Client: The site features an exposed phenylalanine on a helix, with lysines and an arginine nearby. It belongs to an IS200/IS605 family transposase.

The target is: MANKSYSLAHTKWMCKYHIVFTPKYRRKEIYNQVRKNLIEIFKRLCKYKGVEIIEGHMMPDHVHMLVAIPPKISVSSFMGYLKGKSSLMIFEKHASLKYKYSNRKFWAEGYYVSTVGLNEATVAKYIREQEAHDQAIDKLSEKEYEDPFNRNGGKKK

The starting 90-residue minibinder is: QDDEDSSSYSSDDEEEIIEAMLLDDAQFLERKVKLAEKLKEEDPEAAEFLIDIIADFLEHVKEELELMENKNDEIAEMLARVEKFVEENQ

The predicted pose of the binder on its target:
Amino acid sequence: MANKSYSLAHTKWMCKYHIVFTPKYRRKEIYNQVRKNLIEIFKRLCKYKGVEIIEGHMMPDHVHMLVAIPPKISVSSFMGYLKGKSSLMIFEKHASLKYKYSNRKFWAEGYYVSTVGLNEATVAKYIREQEAHDQAIDKLSEKEYEDPFNRNGGKKK
Amino acid sequence: QDDEDSSSYSSDDEEEIIEAMLLDDAQFLERKVKLAEKLKEEDPEAAEFLIDIIADFLEHVKEELELMENKNDEIAEMLARVEKFVEENQ
């Protein structure tokens, strides 16, 4: 991979994720005015980070989002930002929530995330049918880029 | 415009964008510190709760600043002030 980061200046990307997270203890707090305020807060926070909300669904006890996150922003960075800043903003609007949270957190730690895009089988077939130039296979090959997960178990994807 | 000759997106531009976002977050934290100081007089339980949330977000912003190649001194100083407040009030 000696080609300089020139591809970064002309990089096209599709980085879409399903993300699910919940209030602390899975409390059913996301309804009525809290829900309305959280929706507006999330739209503002995502817009500021250049994150596109493709689909969003707020249930009383969880948030389910399909988002596009620019590659320069890690999922963990985005989630820390979203959960942290939204906690401060929602507290300011709904200070009575302090009496419901014994450990003083609105969101539970952690979240579920999975990538969304072309499935692996479809991508593999596409590459194979193009008479796969070794360069494309080499860039995807774990062997000489080294297994990206080179775990102690010695298995790789 | 004639074209796309200025269309290149450089890593220096990305650093500046991230820096601007971190500055906004640091300023946001300072505003919440002022709110917490006011609340200490009016509703100490609310202030205590707010300070805990400030501490959590502060740690996030500090971690993001540490990832930058050139740490902005103004942002670092703002975060240090927020951190001092949190330490004195937790």

Consultant: That is target F91, which meets binder F49, L50 and I53. All structures and binding outcomes here are computed rather than measured.

Client: Would M to E at position 21 with F to Y at position 49 be a step backward for this binder?

Consultant: No, a large predicted step forward, making this variant the incumbent. E21 keeps methionine's contact with target Y48 and adds a salt bridge to target K49. Binder Y49 still meets target F91 and R104, trading K98 and Y101 for Y99. Charge pairing plausibly helps, but neither substitution is isolated.

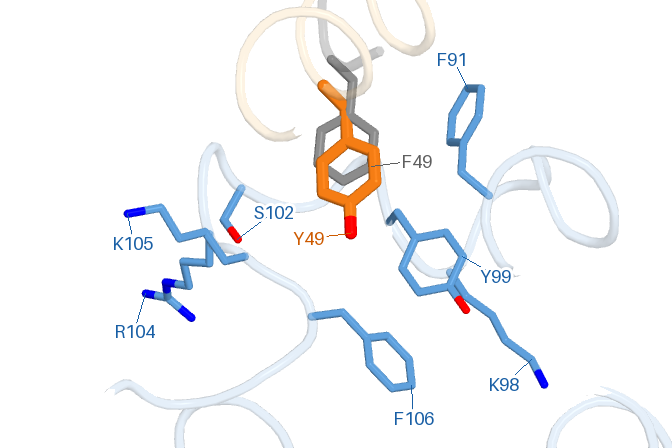
F to Y at position 49 near target F91, Y99 and R104, with the old side chain gray, the new orange and target residues blue. Throughout, dashed lines are the polar contacts of just the one model drawn; some don't hold up in repeat predictions, and the text doesn't count them.

Client: What happens to binding with D to E at position 2 and I to Q at position 54?

Consultant: It likely drops sharply, and no reliable pose emerges. The original residues only graze target K4 and L88, respectively, so contacts don't explain it.

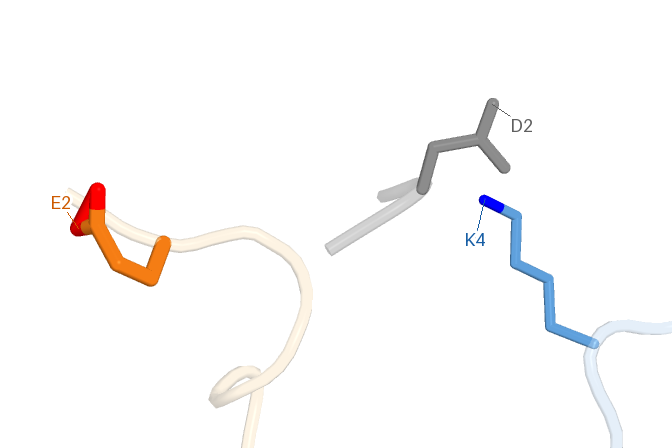
D to E at position 2, overlaid on the incumbent's pose, with target K4.

Client: How do S to W at position 6 and H to Q at position 60 affect the bound state?

Consultant: It is predicted to be greatly destabilised. Binder H60 lies against target S77, G80 and Y81; glutamine keeps only G80, and the pose moves. A ring may cover that patch better, though the tryptophan, which finds no lasting contact, could contribute.

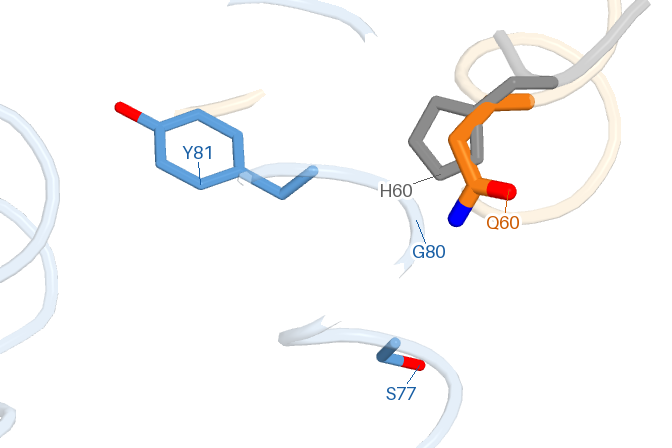
H to Q at position 60, with target S77, G80 and Y81.

Client: Would D to S at position 25 with I to V at position 54 disrupt binding?

Consultant: Yes, severely, in the prediction. Neutral serine loses aspartate's salt bridge to target K85, a plausible cost. Valine, like isoleucine, only brushes target L88.

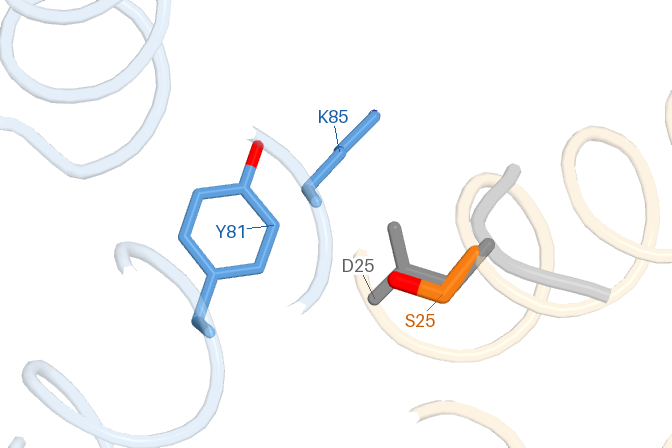
D to S at position 25, with target Y81 and K85.

Client: Are S to N at position 6 and F to M at position 28 bad news?

Consultant: Yes, very bad news for predicted binding. Asparagine has no stable partner, while methionine retains phenylalanine's contacts with target K85, L88 and M89. Those contacts leave the loss unexplained; perhaps a rigid ring fits better.

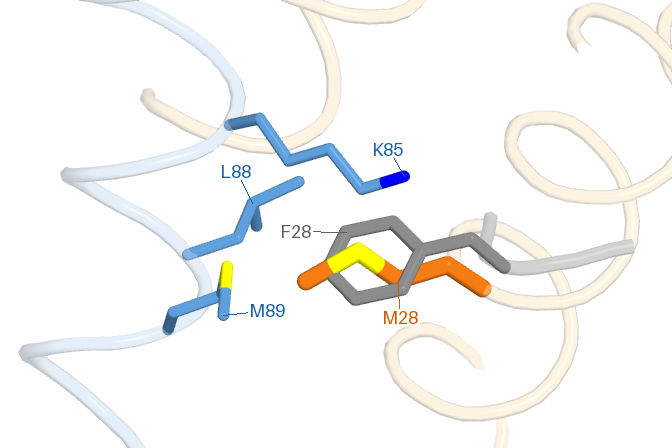
F to M at position 28, with target K85, L88 and M89.

Client: Which way does affinity move with E to N at position 21 and I to A at position 54?

Consultant: Steeply downward, as modelled, with no trustworthy pose. Asparagine lacks the charge that pairs with target K49, and alanine might weaken the binder's own packing.

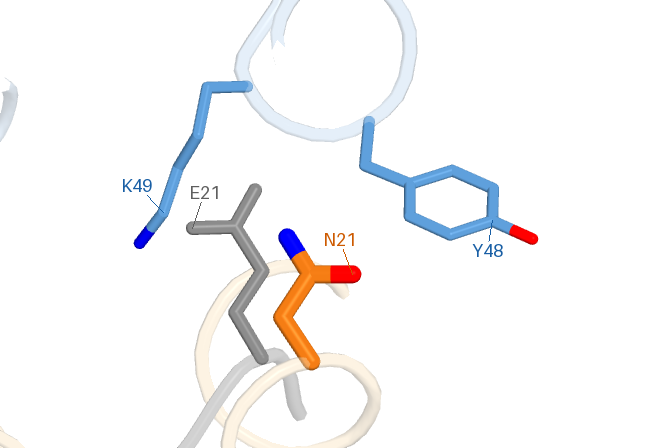
E to N at position 21, with target Y48 and K49.

Client: Would E to M at position 21 with Y to A at position 49 be a step backward?

Consultant: Yes, predicted binding worsens greatly. The bridge to target K49 disappears, alanine scarcely reaches target F91, and the binder repositions. Both lost charge and lost bulk may matter.

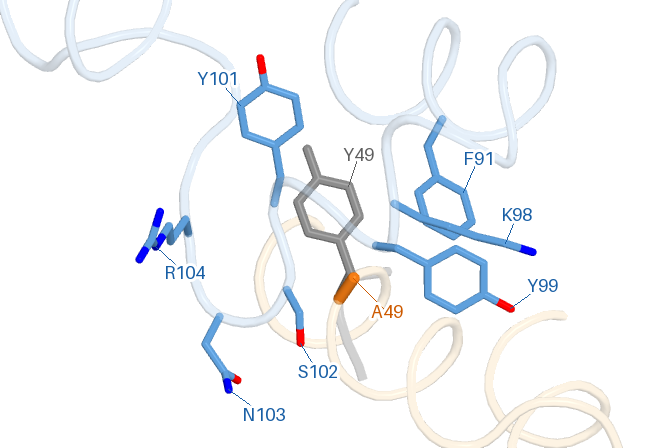
Y to A at position 49, with target residues including F91, Y99 and R104.

Client: What happens with E to Y at position 45 and H to K at position 60?

Consultant: Binding likely falls a long way. Tyrosine gains contact with target Y99, but lysine loses target S77 and Y81 and the pose changes, echoing glutamine at that position.

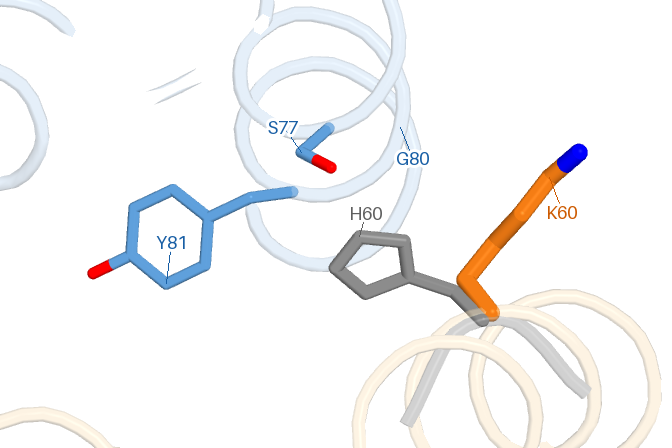
H to K at position 60, with target S77, G80 and Y81.

Client: How would you characterise D to S at position 2 with E to S at position 4?

Consultant: The modelled bound state is essentially unaltered, so the incumbent stays. The binder's loop gives up contacts with target K4 and Y6, which therefore seem dispensable.

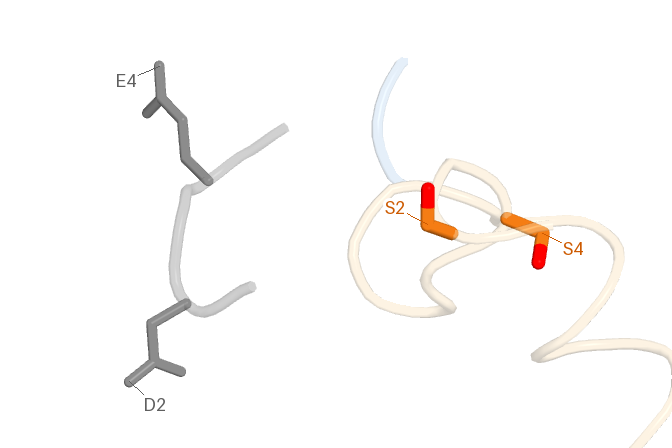
D to S at position 2 and E to S at position 4, with the old binder overlaid on the new pose.

Client: Would I to L at position 53 with H to F at position 60 disrupt binding?

Consultant: No, predicted binding improves, and this becomes the incumbent. Leucine keeps target S87, L88 and F91; phenylalanine keeps target S77, G80 and Y81. Binder L35 also regains target E92. With both substitutions keeping their partners, better hydrophobic fit is only an inference.

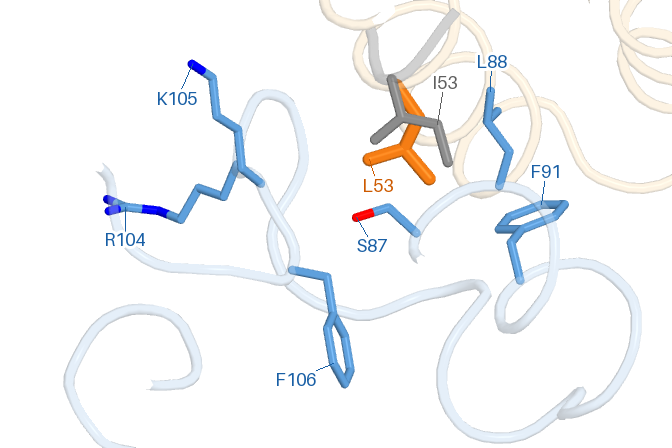
I to L at position 53, with target residues including S87, L88 and F91.

Client: Are S to G at position 6 and F to H at position 60 bad news?

Consultant: Neither good nor bad for computed binding; the incumbent stands. Glycine loses serine's contact with target H10, while histidine covers the same patch as phenylalanine. This hints that binder L53 drives the preceding gain.

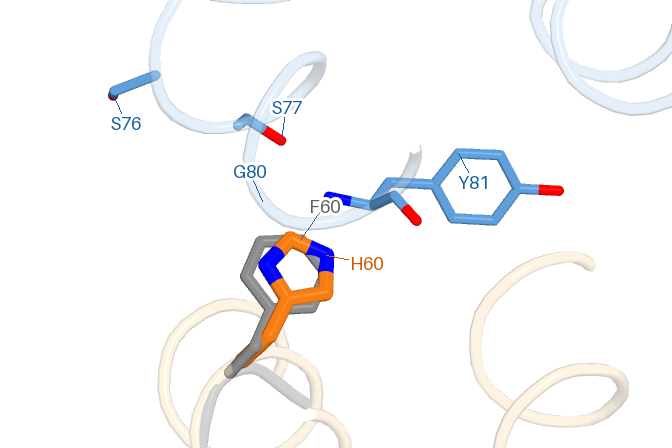
F to H at position 60, with target S76, S77, G80 and Y81.

Client: Where does affinity go with E to D at position 21 and Y to F at position 49?

Consultant: Downward, by prediction. The shorter aspartate still bridges to target K49 but no longer rests against it or target Y48. Phenylalanine retains tyrosine's partners and adds target Y101. Either reduced reach or the missing hydroxyl could be responsible.

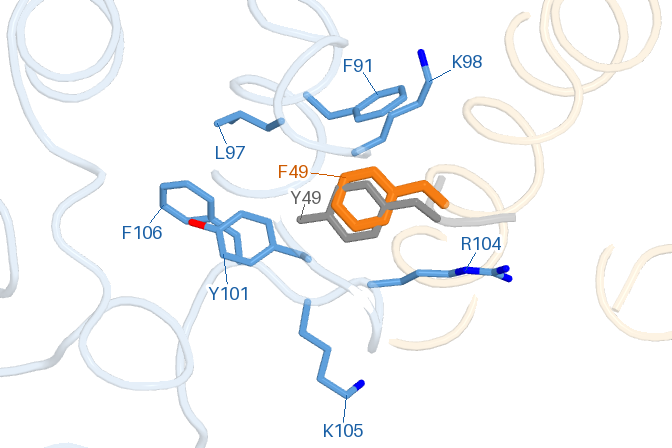
Y to F at position 49, with target residues including F91, K98, Y101 and R104.

Client: Would L to Y at position 29 with K to H at position 32 be a step backward?

Consultant: Yes, a large predicted one. Histidine replaces the salt bridge to target E92 with a hydrogen bond; binder R31 picks up a bridge there, while binder L35 loses contact. Tyrosine has no steady target partner, so any harm from it may be internal.

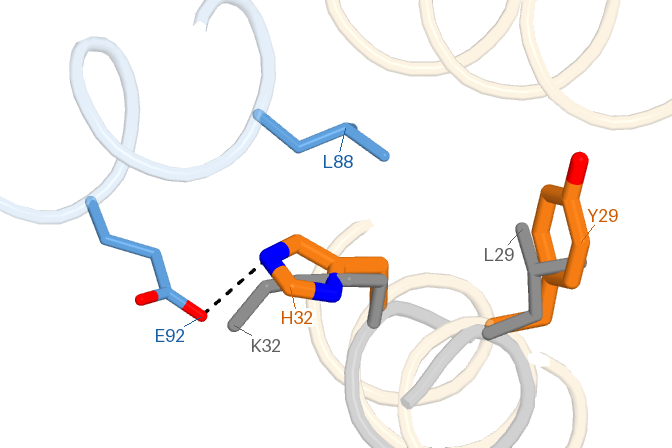
K to H at position 32 and L to Y at position 29, with target L88 and E92.

Client: What happens with D to L at position 24 and K to N at position 32?

Consultant: Binding likely goes down. Salt bridges to target K85 and E92 give way to leucine against target Y48 and a hydrogen bond to E92, apparently a poor exchange.

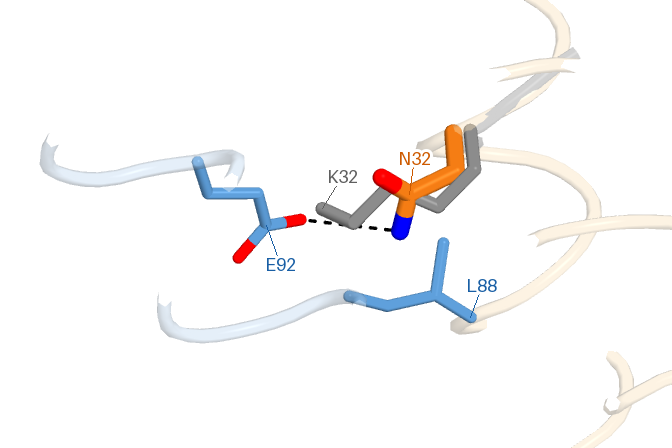
K to N at position 32, with target L88 and E92.

Client: How do K to L at position 32 and L to A at position 50 affect the bound state?

Consultant: Its predicted stability is about the same, and neither is kept. Leucine still meets target L88, and alanine target F91. Binder R31 takes over the bridge to target E92 and binder L35 reaches F91, possibly compensating. Lysine itself thus seems replaceable.

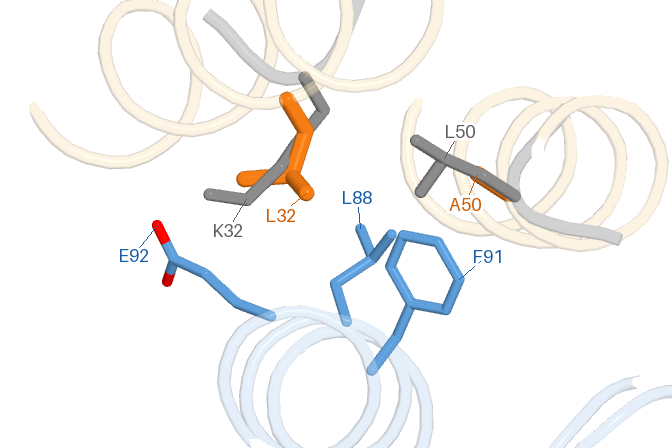
K to L at position 32 and L to A at position 50, with target L88, F91 and E92.

Client: Which design is best overall?

Consultant: The one carrying E21, Y49, L53 and F60, predicted to bind far better than the start, with a confidently modelled interface: QDDEDSSSYSSDDEEEIIEAELLDDAQFLERKVKLAEKLKEEDPEAAEYLIDLIADFLEFVKEELELMENKNDEIAEMLARVEKFVEENQ

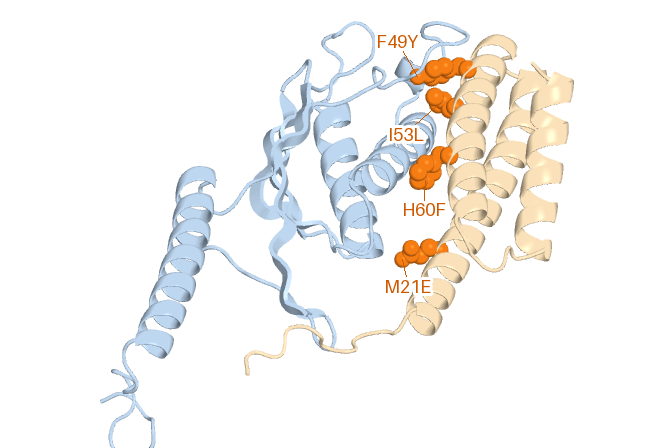
The final complex, with the target pale blue, the binder pale orange and side chains differing from the start as orange spheres.

Client: What does this target want from a binder?

Consultant: The predictions favor a hydrophobic centre edged with complementary charges. Binder F28, L53 and F57 surround target L88, with tyrosine at position 49 against target F91 and a ring, phenylalanine or histidine, at position 60 over target G80. Binder acids meet target lysines: E21 with K49, D24 and D25 with K85, and D56 with K105. Target E92 pairs with a basic residue at binder position 31 or 32.

Since substitutions come in pairs, individual blame is uncertain. Still, the predictions argue against neutralising positions 21, 24 or 25, removing rings at 28, 49 or 60, or disturbing binder L29 and I54, although those two hardly touch the target.